# Changing an antibody against restriction endonuclease fold toxin 7

The target, a toxin from Xanthomonadales: MRKVANIGDKVAVQMGSGKTRFPDGIIESISLSEVKNVSRQGLTSQIRDYLQFSRDNNLRFDLYTNDDTKISGPLQAIIDAGDINHVRLPMN

The starting antibody Fv: VH: EVQLVQSGAEVKKPGESLKISCKGSGYSFEFSFIGWVRQMPGKGLEWMGDIFFYSGKTYYSEKFKVQVTISADKSISTAYLQWSSLKASDTAMYYCARAQFVKSGSFVYWGQGTLVTVSS VL: DIVMTQTPLSLSVTPGQPASISCRSSQSLQLNENLNLLHWYLQKPGQSPQLLIYEGSKLYEGVPDRFSGSGSGTDFTLKISRVEAEDVGVYYCMQTVQLLQTFGQGTKVEIK

The predicted pose of the binder on its target:
């Protein structure tokens, strides 16, 4: 993943929910990145936390998934609204 | 299809209150930023402020932060711009617009505008 | 506040001729080598503004390729290679680098 795209460093971040999470990459003032090599991806509390954090810090949220990952209806609606930059990459 | 539909034109007297609306459709509003932009007659565009629907957090231009209140009702995908006491200098066209973070916060979708006229 | 200064404020162009509009900011709008948070809008007579170019040079979908954007840092240019009657209106630059977003004062483009 890091070889294909520059996603910055993985660091501990306290979310607006109060939870500490470890996004796969942050590039200061530009983006927060999360990598999901899964068969299905929904609008989880983790994804909601990253959306809130990215908005509060004026960051683009980049979500990288496998070519085959099935996106839930609720998550697809957020992507379609232009609030997540969804990128499909081969990860296998 | 994404649409932002604003409430109709208003004719008011100084001192009256007013709340105008911007209703969105065609996409998820859950994590939306909606901005308000003023255009005085014959003048340019002025950013007034934004609201983040998810948290209700508002961001105001210094010029407008004591002049107006921005709010939202998530259940009906609607943002609001509100005055407690209108002045003649509030006469303007008011636009709402939807920012897209994948385009660096640029306003991609715009409402049709609400003309507010404040006169004695 | 970041001050956005457009020149010229008014431009009268013969149909089919090029037009060029400058936008200068009081502070850099550049986040990295390839990212400038400067956007261009057109407001046609009697209409809402519409996005033309985002991030300095990226053409919004459906916008004709006779429009182009260039520049970086504090100096940006919008160009129309061949002005058409439908291009009449007021052009605005806007920055999103800061929480306090600001527009340029506008450039009116007319056909003579």

H: and L: mark the antibody's heavy and light chains, each numbered sequentially, and target residues have no prefix. The heavy chain meets two helical stretches, around Arg48–Arg55 and Ala77–Ala81, and the loop carrying Gly82 and Asp83. The light chain rests against Ile30.

Every structure and binding outcome here is a prediction, and nothing has been measured. Each round starts from the baseline, the best design so far.

## Round 1

Which way does binding move with H:Arg98→Glu?

Downward, in the prediction. At the base of CDR-H3, the arginine forms a salt bridge with Asp83 and hydrogen-bonds to the Ala81 backbone. The variant has no reliable pose, but glutamate would plausibly repel Asp83.

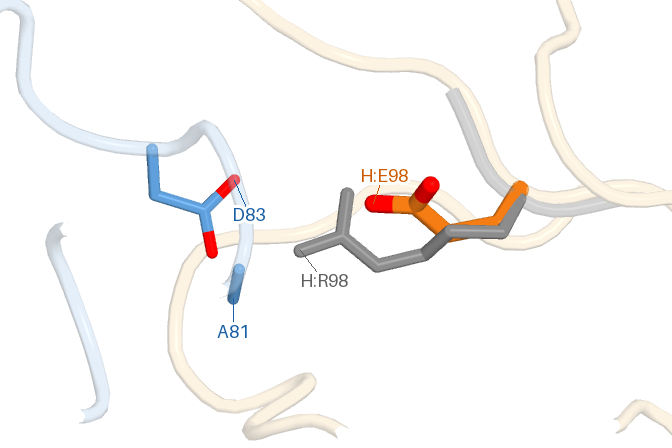
H:Arg98→Glu overlaid on the baseline pose near Ala81 and Asp83, with the old side chain gray, the new one orange and target residues blue. These views use one predicted model apiece and draw its polar contacts as dashes; only those that persist from model to model count as bonds in the text.

## Round 2

Does the antibody attach better after H:Tyr27→Val/H:Val102→Tyr?

No, it is predicted to attach less well. In the baseline, H:Tyr27 lies against Ala81, while H:Val102 touches Asn85 and shares a backbone hydrogen bond with Gly82. The new contacts are uncertain, and either change could be responsible.

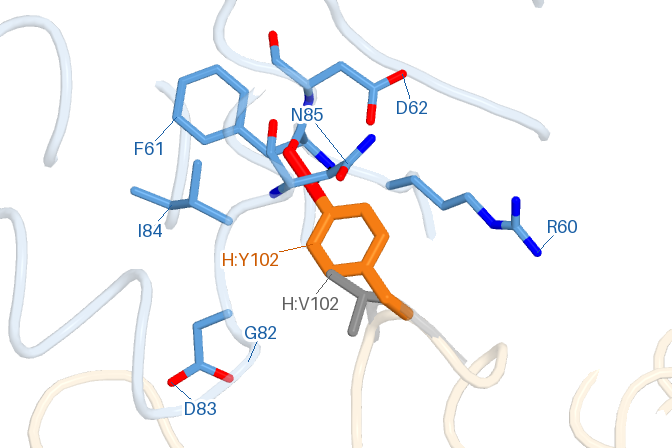
H:Val102→Tyr near Gly82, Ile84 and Asn85.

## Round 3

What does H:Phe52→Glu do to binding?

It impairs predicted binding. This CDR-H2 ring packs against Gln52 and Arg55. The variant cannot be placed confidently, but a charge complementary to Arg55 apparently cannot replace a broad aromatic face.

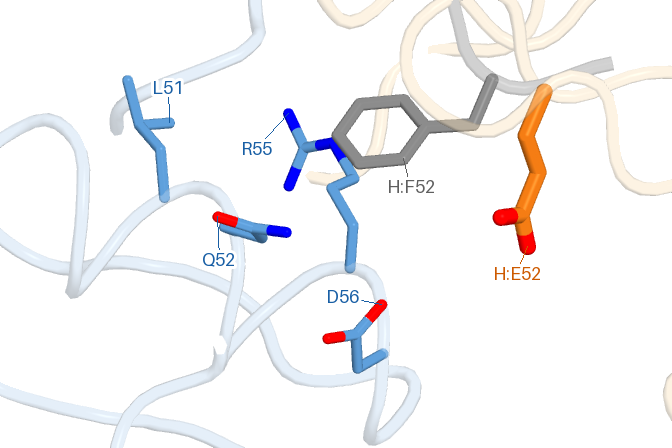
H:Phe52→Glu near Gln52, Arg55 and Asp56.

## Round 4

Is it fair to call H:Tyr54→Met/H:Phe101→Tyr a better binder than the baseline?

No, it is computed to bind worse. Beforehand, H:Tyr54 touches Gln52, and H:Phe101 leans on Arg55 while its backbone bonds to Gly82. With two changes and no dependable pose, the cause stays open.

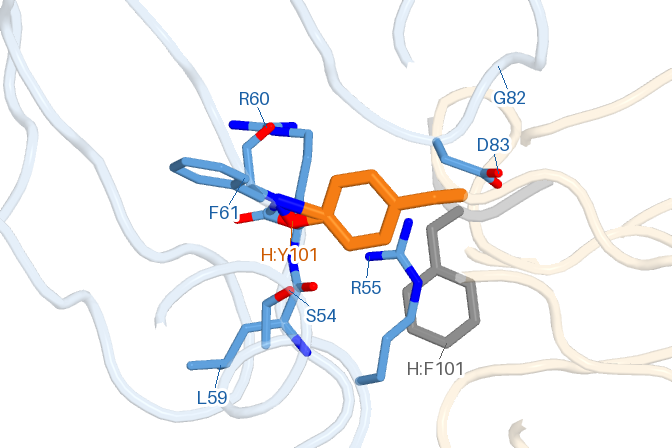
H:Phe101→Tyr near Arg55, Leu59 and Gly82.

## Round 5

Is L:Val97→Ala harmful or helpful to the complex?

Harmful, as modelled. This CDR-L3 valine only grazes Asn58, and the variant's placement is uncertain, so the contacts do not explain the loss.

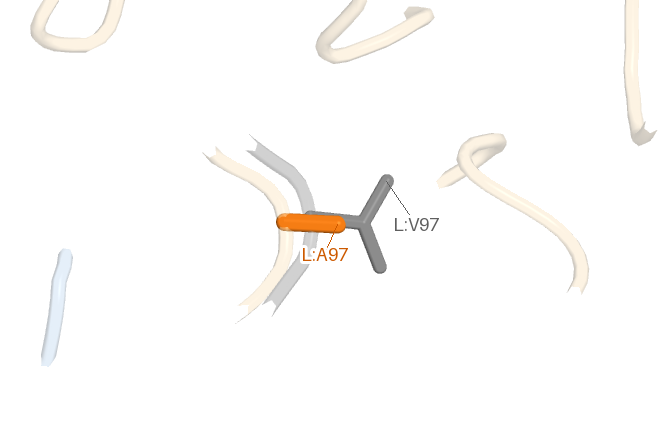
L:Val97→Ala, with no target residue close enough to draw.

## Round 6

Where does binding go with H:Phe31→Gln/H:Ser32→Arg?

It is predicted to fall. In CDR-H1, H:Phe31 nestles against Arg48, Leu51 and Ile78, while H:Ser32 brushes Asp83. No trustworthy pose emerges. Losing the ring, crowding its neighbour's position, or both could account for the drop.

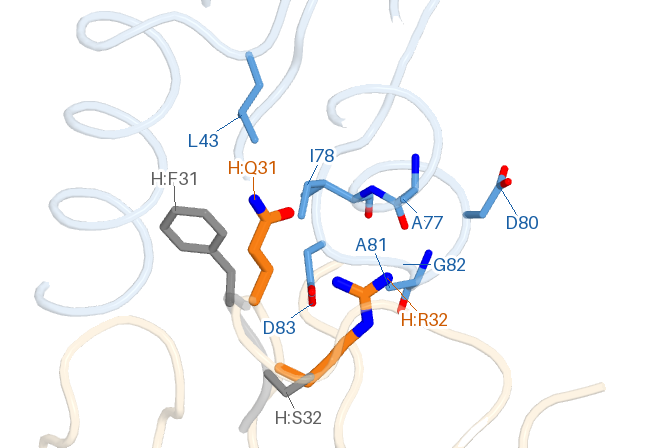
H:Phe31→Gln/H:Ser32→Arg overlaid on the baseline pose near Leu43, Ile78 and Asp83.

## Round 7

Does H:Phe31→Gly make the antibody hold on better?

No, the modelled hold weakens. Glycine has no side chain to cover Leu51 and Ile78, and it may loosen the loop. Although the new pose is uncertain, both variants lacking this ring fare worse, suggesting that its hydrophobic packing matters.

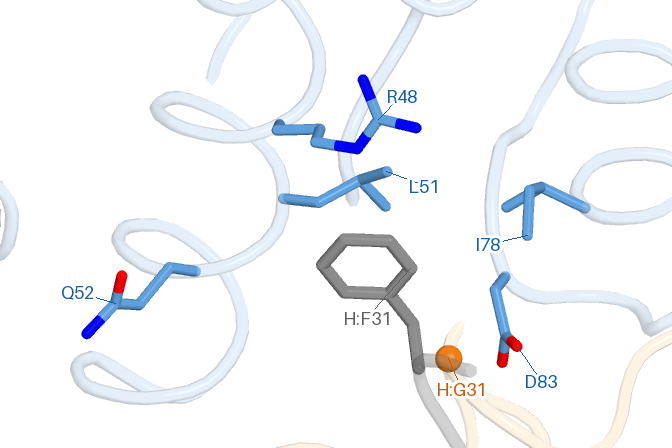
H:Phe31→Gly overlaid on the baseline pose near Arg48, Leu51 and Ile78.

## Round 8

How does H:Gln100→Glu/H:Phe101→Trp affect binding?

It lowers computed binding, so the starting design remains the baseline. H:Gln100 hydrogen-bonds to the Ala81 backbone and touches Gly82, while H:Phe101 meets Arg55. Glutamate cannot donate a hydrogen bond as glutamine can, and tryptophan needs more room. The variant has no reliable pose, and this round alone cannot separate the two.

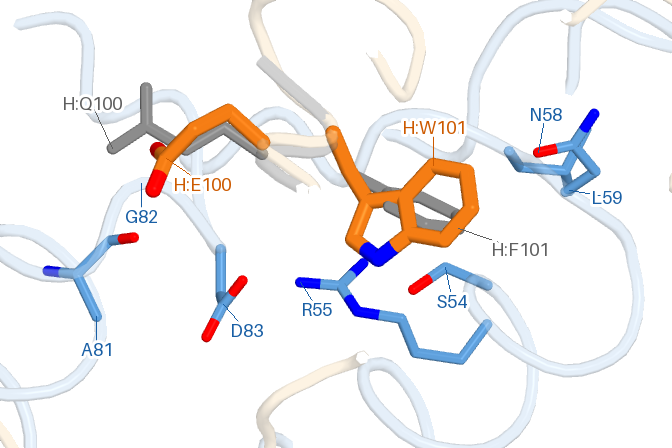
H:Gln100→Glu/H:Phe101→Trp overlaid on the baseline pose near Arg55, Ala81 and Gly82.

## Round 9

Would you agree that H:Phe101→Trp alone beats the baseline?

Yes, it is predicted to bind better and becomes the baseline. Tryptophan keeps the Arg55 packing and Gly82 backbone bond, and adds a hydrogen bond to the Leu59 backbone, presumably through its ring NH. H:Val102 also gains contact with Ile84. This points to H:Gln100→Glu as the liability in round 8.

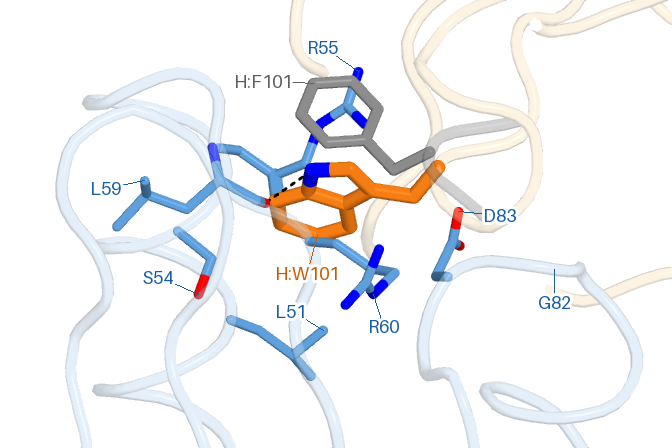
H:Phe101→Trp near Arg55, Leu59 and Gly82.

## Round 10

Does L:Leu31→Val help or harm the complex?

Neither: predicted binding is about the same, and the baseline stays. Both side chains pack against Ile30 from CDR-L1, so the shorter one seems sufficient. Elsewhere, H:Val102 loses its Ile84 contact.

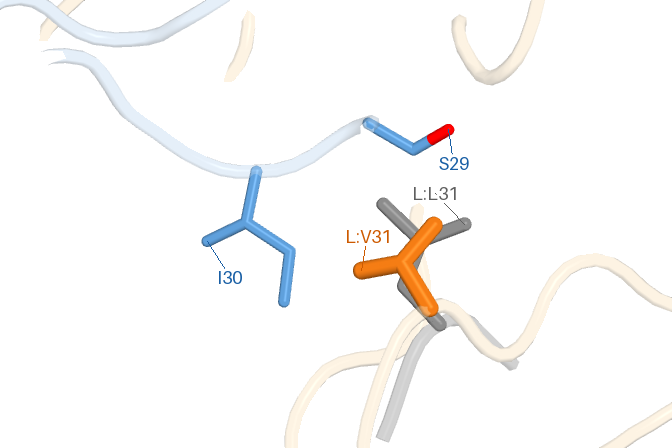
L:Leu31→Val near Ser29 and Ile30.

## Round 11

In which direction does H:Gly105→Arg move binding?

Sharply upward in the prediction, and the change is kept. This CDR-H3 glycine has no steady target contact, whereas arginine reaches Asn58, packing against it and forming a hydrogen bond. H:Lys57 also gains a salt bridge with Asp56. Both polar links may contribute.

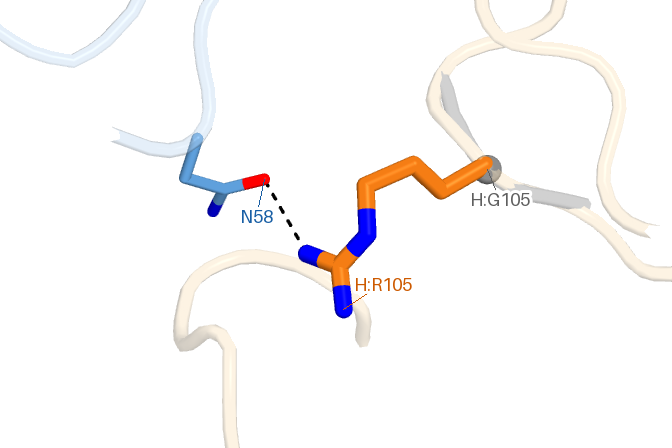
H:Gly105→Arg near Asn58.

## Round 12

Is attachment any better after H:Tyr27→Phe?

No, it is modelled about as before, and the baseline keeps tyrosine. Either ring rests on Ala81, suggesting that the hydroxyl adds little. H:Arg105 stops packing against Asn58 at no evident cost.

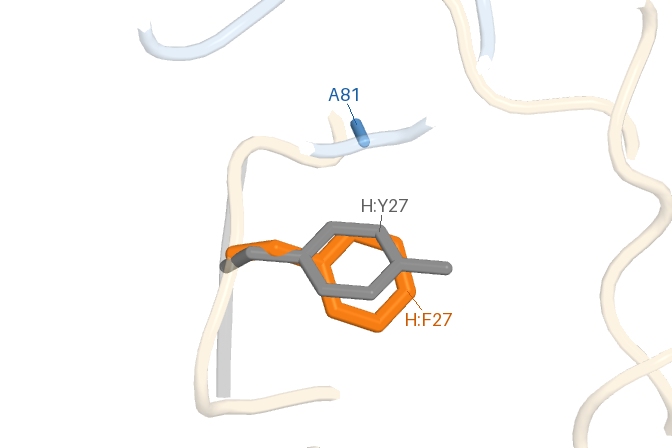
H:Tyr27→Phe near Ala81.

## Round 13

What is the effect of H:Ser32→Ala/L:Leu31→Val?

It enhances predicted binding, and both changes enter the baseline. H:Ala32 still only skims Asp83, and L:Val31 keeps the Ile30 contact. Elsewhere, H:Tyr27 gains packing with Asp80, H:Phe31 with Leu43 and H:Phe33 with Arg55. The H:Glu30 salt bridge to Arg48 disappears, as does packing of H:Tyr54 against Gln52 and H:Arg105 against Asn58.

The valine's earlier neutral result hints that alanine helps CDR-H1 settle, but alanine is not tested alone.

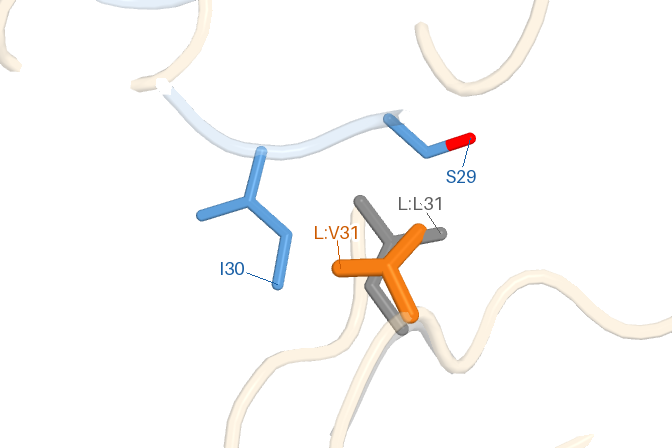
L:Leu31→Val beside Ser29 and Ile30.

## Round 14

Can H:Phe52→Tyr be called an improvement?

No, it is expected to bind worse and is dropped. Phenylalanine touches Leu51, Gln52 and Arg55, but tyrosine keeps only Arg55. The H:Ser55 hydrogen bond to Gln52 goes, along with the recently gained packing of H:Phe31 and H:Phe33, although the Arg48 salt bridge and Ile84 contact return. The hydroxyl may fit poorly here and displace the ring.

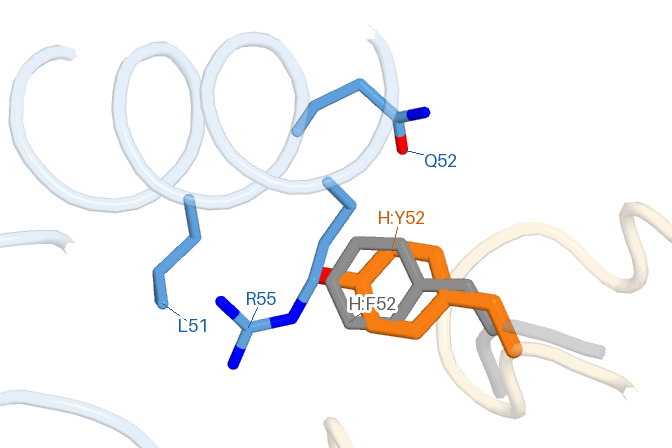
H:Phe52→Tyr near Leu51, Gln52 and Arg55.

## Round 15

Is H:Val102→Leu helpful or harmful?

Harmful, by prediction, so valine stays. Leucine retains the Gly82 and Asn85 contacts and adds Ile84, and the contacts lost in round 13 return. However, H:Phe33 loses Arg55, H:Phe52 loses Leu51, and H:Ser55 loses its bond to Gln52. The extra bulk may shift the antibody against that helix.

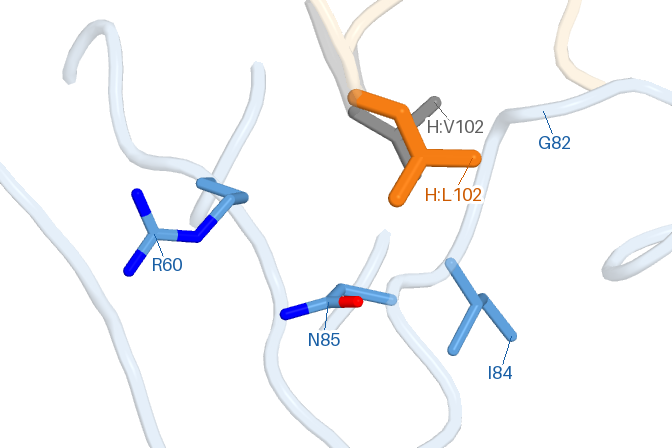
H:Val102→Leu near Gly82, Ile84 and Asn85.

## Which design comes out best?

The best carries H:Ser32→Ala/H:Phe101→Trp/H:Gly105→Arg/L:Leu31→Val. It is predicted to bind far better than the start, with a confidently modelled interface.

Its sequence: VH: EVQLVQSGAEVKKPGESLKISCKGSGYSFEFAFIGWVRQMPGKGLEWMGDIFFYSGKTYYSEKFKVQVTISADKSISTAYLQWSSLKASDTAMYYCARAQWVKSRSFVYWGQGTLVTVSS VL: DIVMTQTPLSLSVTPGQPASISCRSSQSLQVNENLNLLHWYLQKPGQSPQLLIYEGSKLYEGVPDRFSGSGSGTDFTLKISRVEAEDVGVYYCMQTVQLLQTFGQGTKVEIK

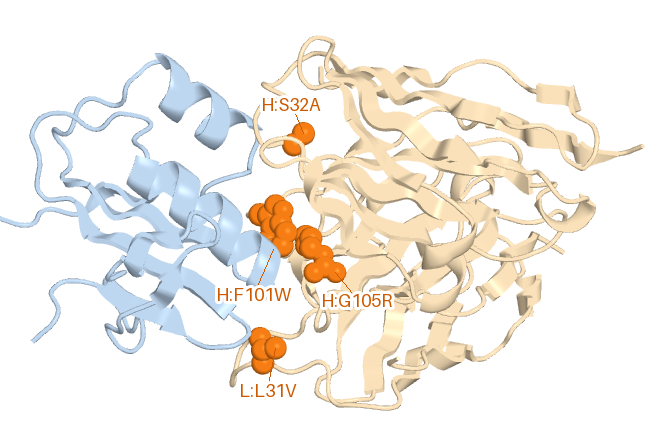
The whole final complex, with the target pale blue, the antibody pale orange and side chains that differ from the start as orange spheres.

## What does this target want from a binder?

The predictions favor aromatic rings against the helices: H:Phe31 on the patch around Leu51 and Ile78, and H:Phe33, H:Phe52 and H:Trp101 around Arg55. They also favor well-matched polar partners, with H:Arg98 at Asp83, H:Gln100 at the Ala81 backbone, H:Lys57 at Asp56 and especially H:Arg105 at Asn58. Compact side chains appear to suit H:32 and H:102, the latter bonding to Gly82 through its backbone. H:27 accepts tyrosine or phenylalanine, and L:31 leucine or valine.

They disfavor glutamate at H:52, H:98 and probably H:100, as well as removing the H:31 ring, adding a hydroxyl at H:52, enlarging H:102 or trimming L:Val97. An added local contact appears worthwhile only if the packing along the helices survives it.